The target is a PAS domain-containing protein from Lactobacillus.

Target sequence: MSGKGQAQRYSGQGQKHLRAQLGFTLHDIASNIPVALMIYSQEDGRILFVNQGTLQLLGYDNLWDFYDEVNTQAVHVVAPRDLQRVTDWLKKFKDNQQESDQLKYRVINRGGGEIKVLANFHLVENPHYGPIIYQTLMTI

Starting minibinder: DDEDEASEEELETLKILLEIFKQNAKQLEEMIEDDDDDDNEKAREKLRKYREFIEKLEKFIEEQEDKQ

Structure prediction before any mutation:
């Protein structure tokens, strides 16, 4: 009947922890970031945090519906026709130990619509989560 | 005031985000300059919003560092 409970518990726990670390519960400025931000583990692709901009860009009303749809995997926001190209590119990014780079591709919203974005990737070593990617999505 | 104070971890994260946003703005500027044939109005509005947010974030970070 409801898959939301499991996805909410998993993603809610992880997002609360990183949210406290990231400070997005405080000031209007910190909560009003004008870009879609997604943070995920480089090692297993698991989403650790998404901001409201990401939910709005992709057409989701709430976090648990988003996590259910993408099964907590960051790469699942990529439109099917770009999925292999982005996956291969991310592997090269990791294998070459790059610290930052950008890539243009399409993401897919809840309704199946494609959105062209410029994605910016920054690798950050986190003492708790290991290598994580701060990824922004900017519509173009 | 306690509700407005950023922890050291929050401040470090905000500085990382500031660097990312500055790079995004620079990349958007370069895209606008390189793409002379297309309509840049939406990109220019987005760039203005990025710059506004960068300025606010810089100010917030500076204020928090003065408290620490």

Every structure here, and every verdict on binding, is computed rather than measured.

Is binding impaired by A6I, in the binder's opening loop?

Prediction: No, it's preserved. A6 grazes the target's L26, and isoleucine grazes its T25 instead. The extra hydrophobic bulk seems to find little to grip, and the starting design remains the baseline.

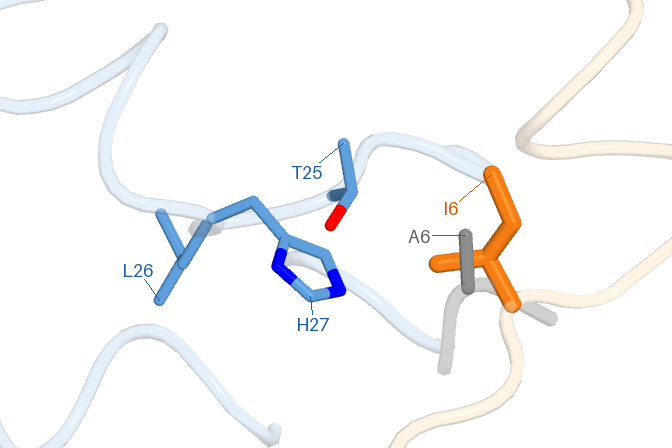
A6I near target T25, L26 and H27, with the old side chain gray, the new one orange and target residues blue. Here and below, any dashes link polar atoms that lie close in one sampled model; the text goes by what most predictions agree on, which may be fewer bonds.

With I16V, in helix 1, is binding tightened or loosened?

Prediction: Seemingly neither. I16 rests against the target's V124 and Y134; valine keeps both and adds H122. Either branched hydrophobic side chain appears to suit this patch. The baseline keeps I16.

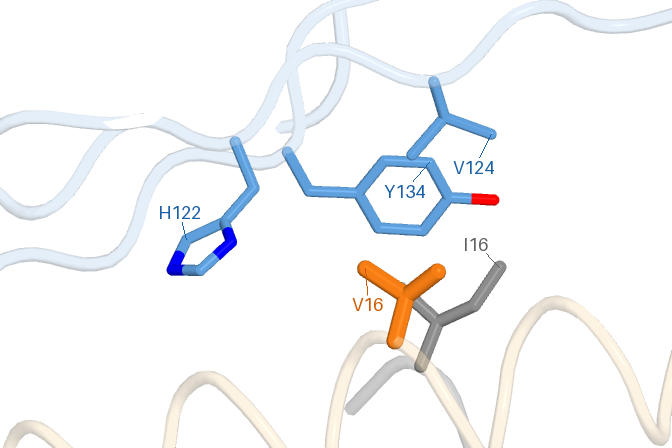
I16V with target H122, V124 and Y134.

How do E3Q, E9Q, F21W and Q23Y together alter the interaction?

Prediction: It is diminished, and the variant is dropped. E3, E9 and Q23 have little or no target contact, while F21 lies against the target's hydrophobic I33 and V35. Tryptophan may be too large there, but the variant has no reliable placement to show it.

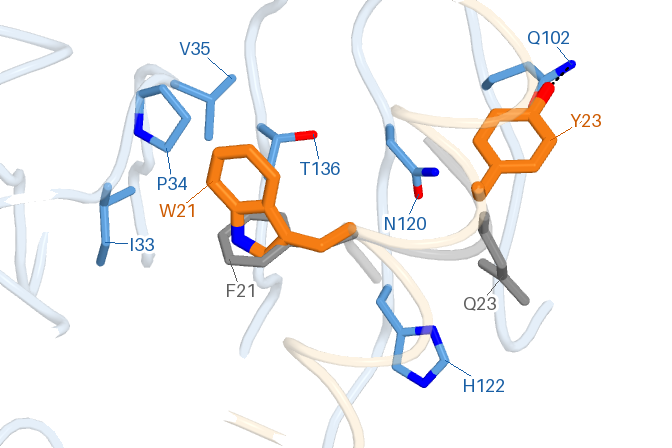
F21W and Q23Y with target I33, V35, N120 and H122.

Does K67L, at the end of helix 2, rate as positive, negative or null for affinity?

Prediction: Null, most likely. Neither lysine nor leucine holds on to the target, so the baseline stands.

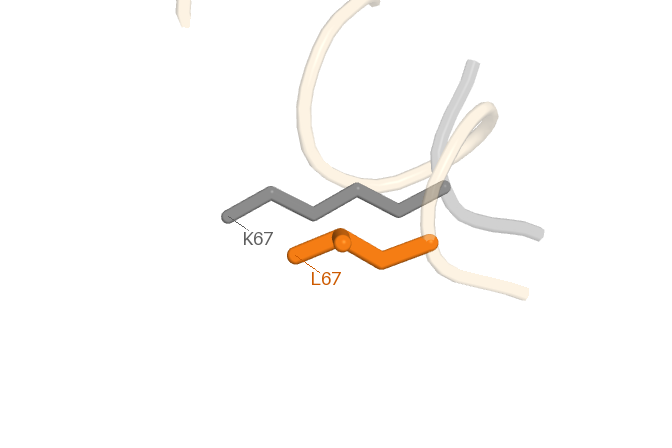
K67L, with no target residue close enough to draw.

Does K49R, in helix 2, impair binding?

Prediction: No, it's preserved. The positive charge remains, and neither side chain makes lasting contact. The binder's neighboring Y50 picks up the target's P34, without evident benefit. K49 stays.

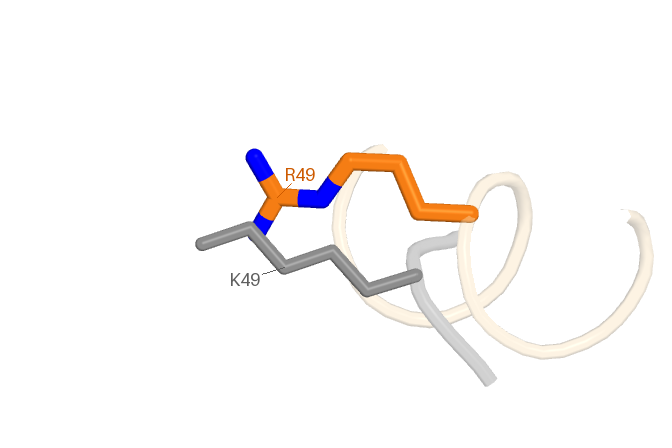
K49R, with no target residue within drawing range.

With L17M, F21Y, K46Q and K56N, is binding tightened or loosened?

Prediction: Loosened, by the look of it. All the replaced residues touch the target: L17 at F24 and L37, F21 at I33 and V35, K46 at M138 and T139, and K56 at I29. The variant cannot be docked with confidence, so no single mutation can be blamed. None is kept.

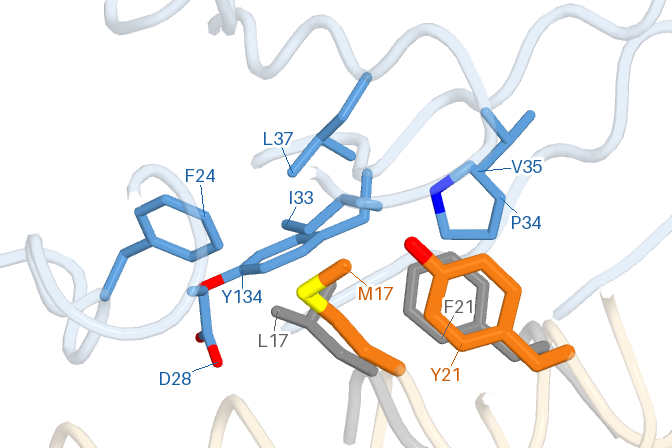
L17M and F21Y with target F24, I33, V35 and L37.

How does E5L, in the opening loop, alter the interaction?

Prediction: It leaves it essentially unaltered. Neither glutamate nor leucine settles against the target, so the added hydrophobic surface has no partner. The baseline is unchanged.

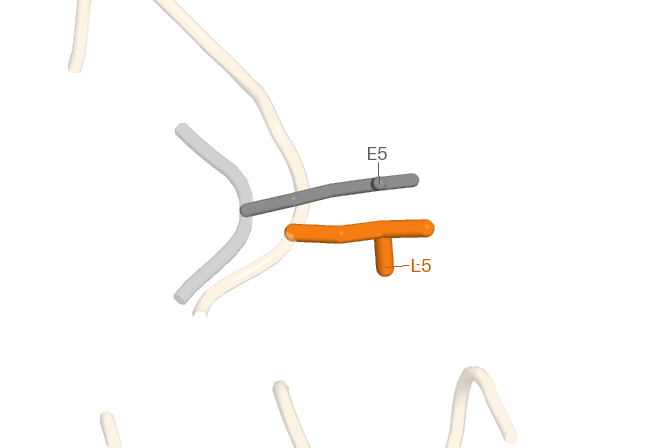
E5L, with the old binder laid onto the new pose and no target residue near enough to draw.

Is Q27I, in helix 1, positive, negative or null for affinity?

Prediction: Null, most likely. Q27 hydrogen-bonds to the target's Q102 and leans on its L118. Isoleucine retains only L118, which suggests that the hydrogen bond is dispensable. Q27 stays.

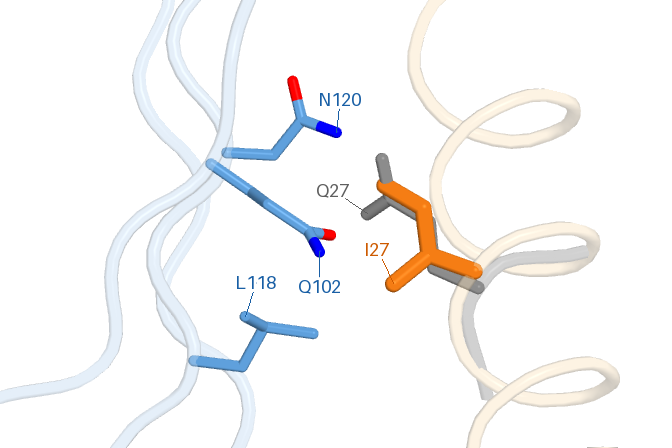
Q27I with target Q102, L118 and N120.

Is binding impaired by A43I, in helix 2?

Prediction: Not at all; it's greatly enhanced, and this variant becomes the baseline. The contacts don't explain why, since neither alanine nor isoleucine steadily touches the target here. Elsewhere, binder F53 gains the target's N32, while binder L17, N24 and M31 lose their links to target L37, N120 and I140, respectively. The larger side chain may subtly reseat the helices.

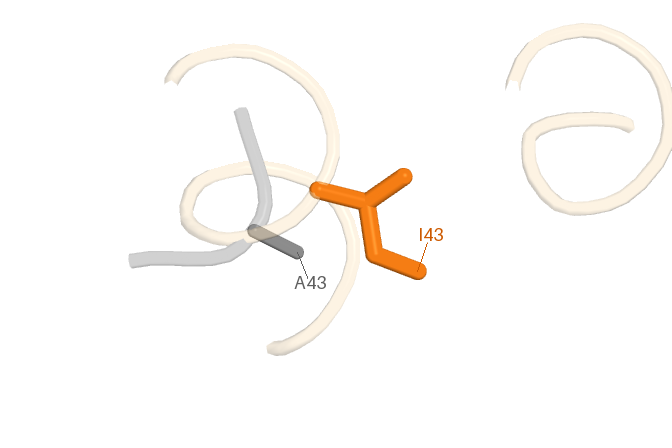
A43I, with no target residue close enough to show.

With K46Q alone, is binding tightened or loosened?

Prediction: Much tightened, by the look of it. In helix 2, K46 lies against the target's M138 and hydrogen-bonds to its T139. Glutamine keeps M138 but bonds to the backbone of target P34 instead, and binder I43 now reaches M138 too. A neutral amide plausibly suits this largely hydrophobic spot better than a charge.

The mutation joins the baseline. Its earlier appearance in a losing variant, without A43I, shows how little a group's result says about each member.

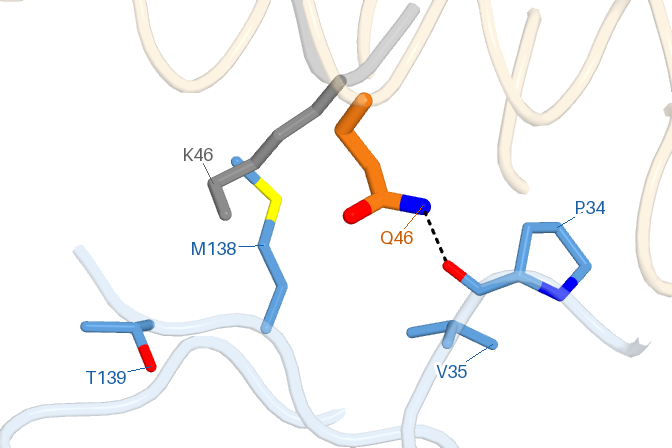
K46Q with target P34, V35, M138 and T139.

How do N24Q, Q27H, K49L and Y50W alter the interaction?

Prediction: It is sharply diminished, and the baseline stands. N24 hydrogen-bonds to the target's N120, H122 and T136, and Q27 to its Q102 and N120. Y50 covers target P34 and V35, while K49 only brushes P34. Lengthening N24 could disrupt the polar network, but the new complex is too uncertain to confirm this.

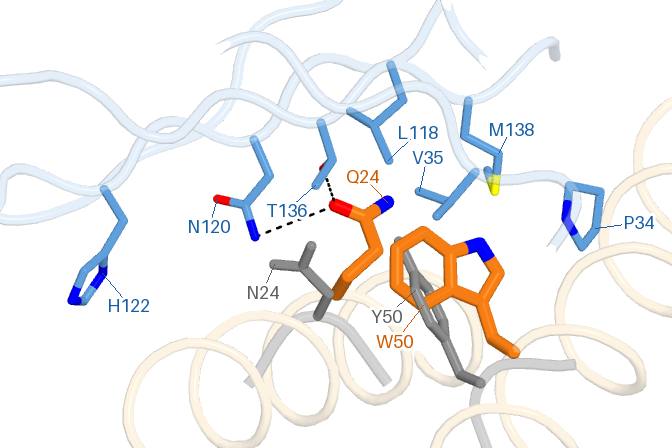
N24Q and Y50W with target P34, V35, N120, H122 and T136.

Do L17Y, F21H, N24G and F53L rate as positive, negative or null for affinity?

Prediction: Strongly negative, most likely. In the baseline, L17 meets the target's F24 and Y134, while F21 and F53 flank its I33 and P34. The variant makes positions 17 and 21 more polar, shrinks 53 and removes N24's hydrogen-bonding side chain. Any of these could hurt, and no dependable complex emerges to separate them. All are discarded.

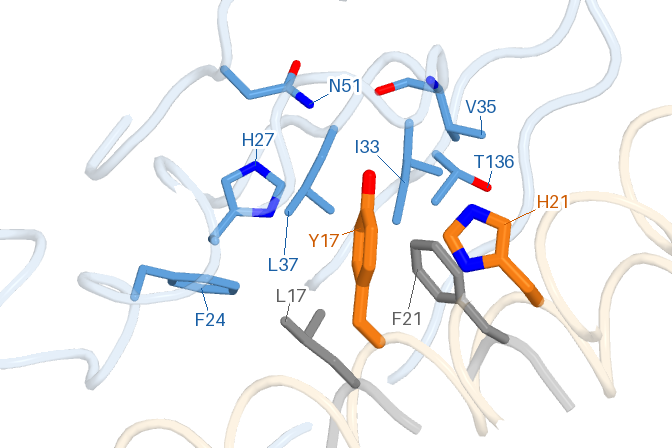
L17Y and F21H with target F24, I33, V35 and L37.

Is binding impaired by T13Q, Q23K, Y50E and D66K?

Prediction: No, it's enhanced, and the whole set enters the baseline. Oddly, the mutated sites loosen their hold. Q13 lacks threonine's hydrogen bond to the backbone of target L22, K23 only skims target H122, and E50 only skims the P34 and V35 that tyrosine covered. Position 66 stays out of contact.

Meanwhile, binder A6, E10 and L14 all gain the target's H27. That shift may explain the improvement, though no one mutation can take the credit.

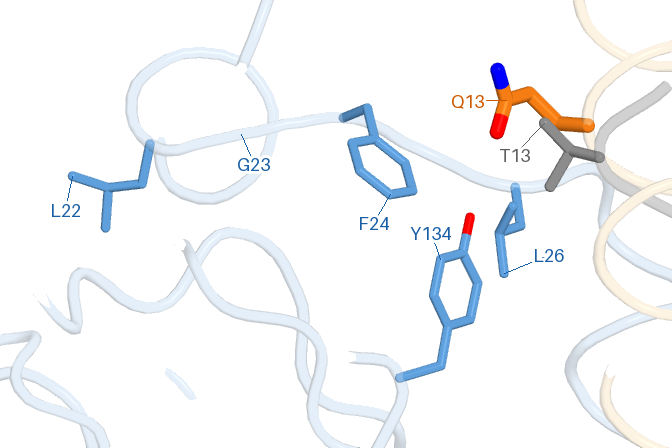
T13Q with target L22, F24, L26 and Y134.

With Q27M, is binding tightened or loosened?

Prediction: Seemingly neither. Q27 now hydrogen-bonds to the target's N120, H122 and D101 backbone. Methionine instead lies along target S100, D101, Q102 and N120, while binder N24 gains a bond to N120. Packing apparently offsets the lost bonds. The baseline keeps Q27.

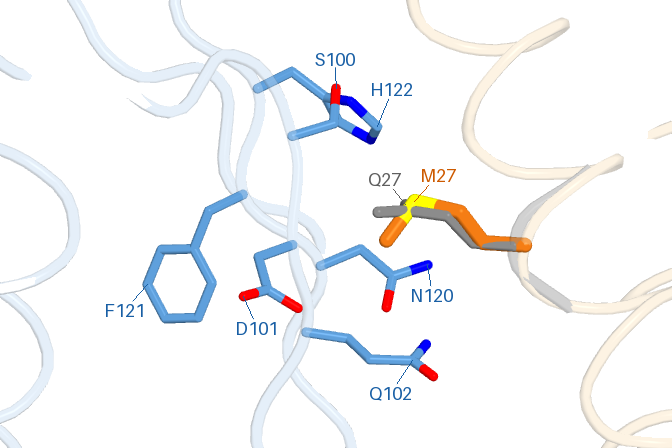
Q27M with target S100, D101, Q102 and N120.

How do Q13I, Q27H, E50Y and F53L alter the interaction?

Prediction: It is diminished, so none is adopted. I13 settles on the target's L26 and Y50 on its V35, but histidine swaps Q27's bonds for one to target Q102. Of F53's target partners N32, I33 and P34, leucine keeps only I33. Binder F21 and N24 also stop packing against target T136, and binder D39 loses its salt bridge to target K104. These losses plausibly outweigh the gains.

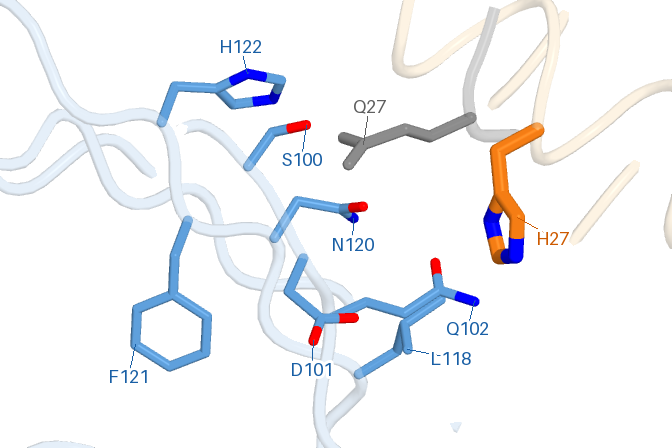
Q27H with target D101, Q102, N120 and H122.

Are E10Q, I20V, D39Y and F60Y positive, negative or null for affinity?

Prediction: Null, most likely. Position 10 moves from the target's H27 to its F24 and T25. V20 keeps target H122 and Y134 but loses V124. Y39 replaces the salt bridge to target K104 with packing, and Y60 lets go of target H27 and I29. These contacts seem negotiable, at least in combination. The baseline holds.

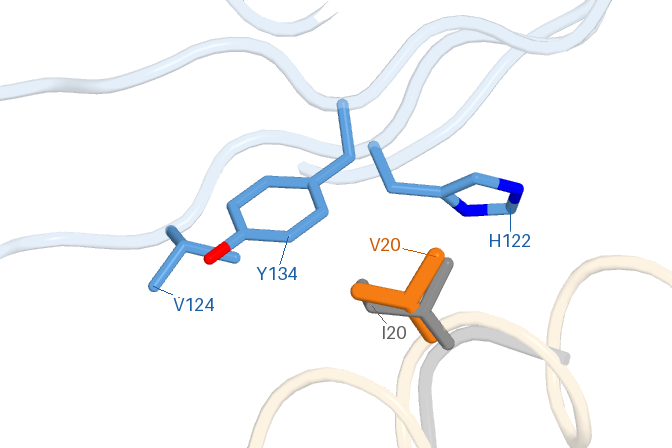
I20V with target H122, V124 and Y134.

Do L14S, I20Y, Q27T and K49M impair binding?

Prediction: Yes, it's impaired, and the variant is set aside. Small, polar serine gives up L14's packing on target H27 and I29, and threonine loses Q27's hydrogen bonds. M49 adds target V35 to P34. Y20 reaches target L37 and bonds to the backbone of N120 and T136, but binder F21 and N24 no longer pack on T136. The tyrosine may crowd its neighbors, though its effect is not isolated.

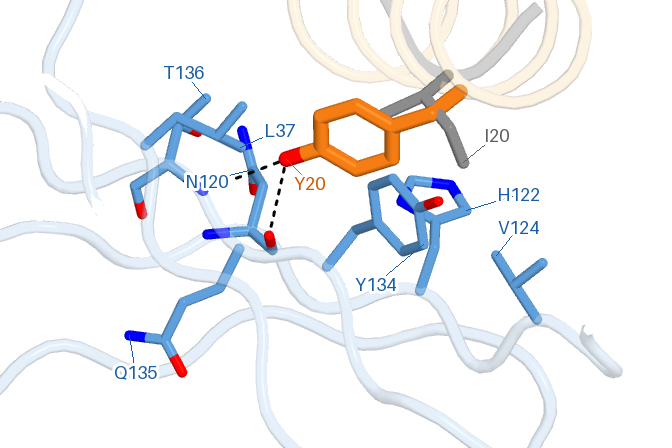
I20Y with target L37, N120, H122, Y134 and T136.

With D4K, A6I, Q27M and F60Y, is binding tightened or loosened?

Prediction: Seemingly neither. K4 loses a faint touch on the target's H27, I6 rests on it as alanine does, and Y60 adds a hydrogen bond to it. M27 again trades hydrogen bonds for packing around target D101, Q102 and N120. These look like even exchanges, and none is carried forward.

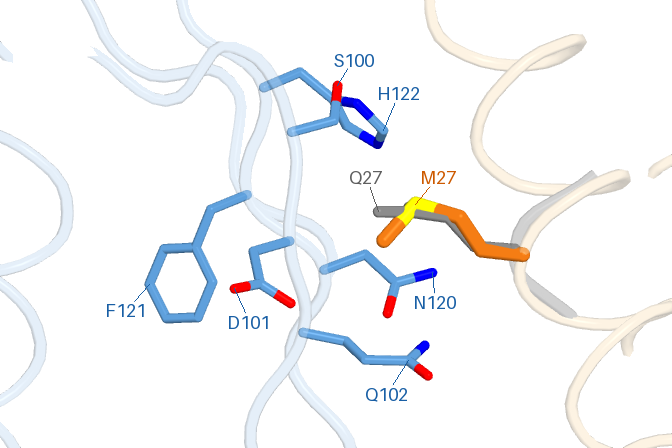
Q27M with target D101, Q102, N120 and H122.

How does E50Q alter the interaction?

Prediction: It leaves it about the same. Both side chains only brush the target's P34 and V35, so the negative charge seems unimportant. E50 stays.

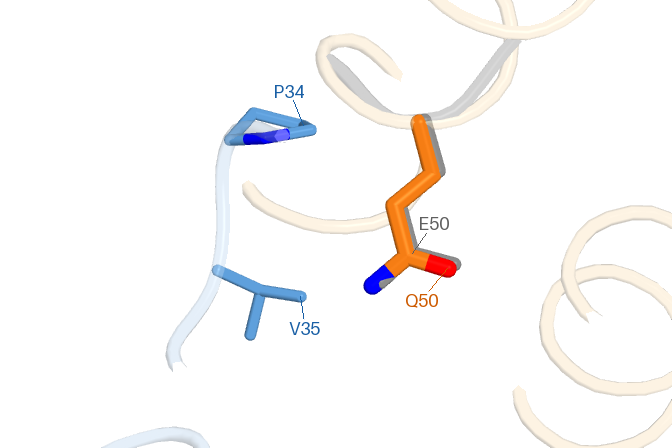
E50Q with target P34 and V35.

The best design overall carries T13Q, Q23K, A43I, K46Q, Y50E and D66K. It has a confidently modelled interface and is predicted to bind far better than the start.

Final sequence: DDEDEASEEELEQLKILLEIFKKNAKQLEEMIEDDDDDDNEKIREQLRKEREFIEKLEKFIEEQEKKQ

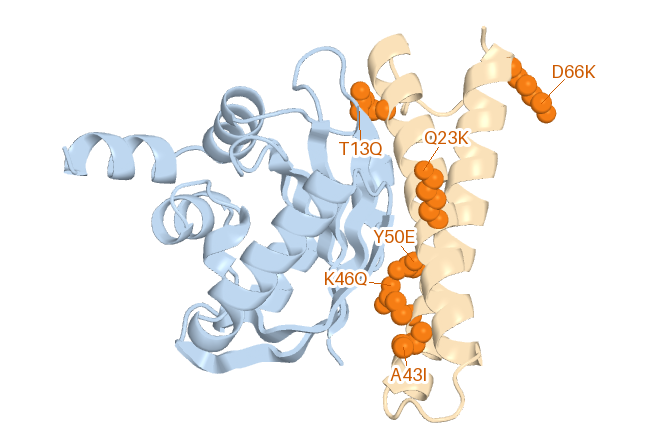
The final complex, with the target pale blue, the binder pale orange and side chains that differ from the start as orange spheres.

The predictions favor a hydrophobic binder face with a polar center. Binder I16, L17 and I20 gather around the target's Y134, with valine tolerated at 16. Binder F21 and F53 cover the target's I33 to V35 stretch, and L14 meets its H27 and I29. Between the hydrophobic patches, binder N24 hydrogen-bonds to target H122 and T136, while position 27 accepts glutamine, methionine or isoleucine.

The clearest predicted gains come from a bulkier hydrophobic residue at binder position 43 and a neutral amide at 46. Both end up against target M138, with Q46 also bonding to the target's P34 backbone.

The predictions argue against replacing binder L17, F21, N24 or F53. Every variant that does so fares worse, although each carries other mutations too. Adding hydrophobic side chains near the binder's ends brings no predicted benefit.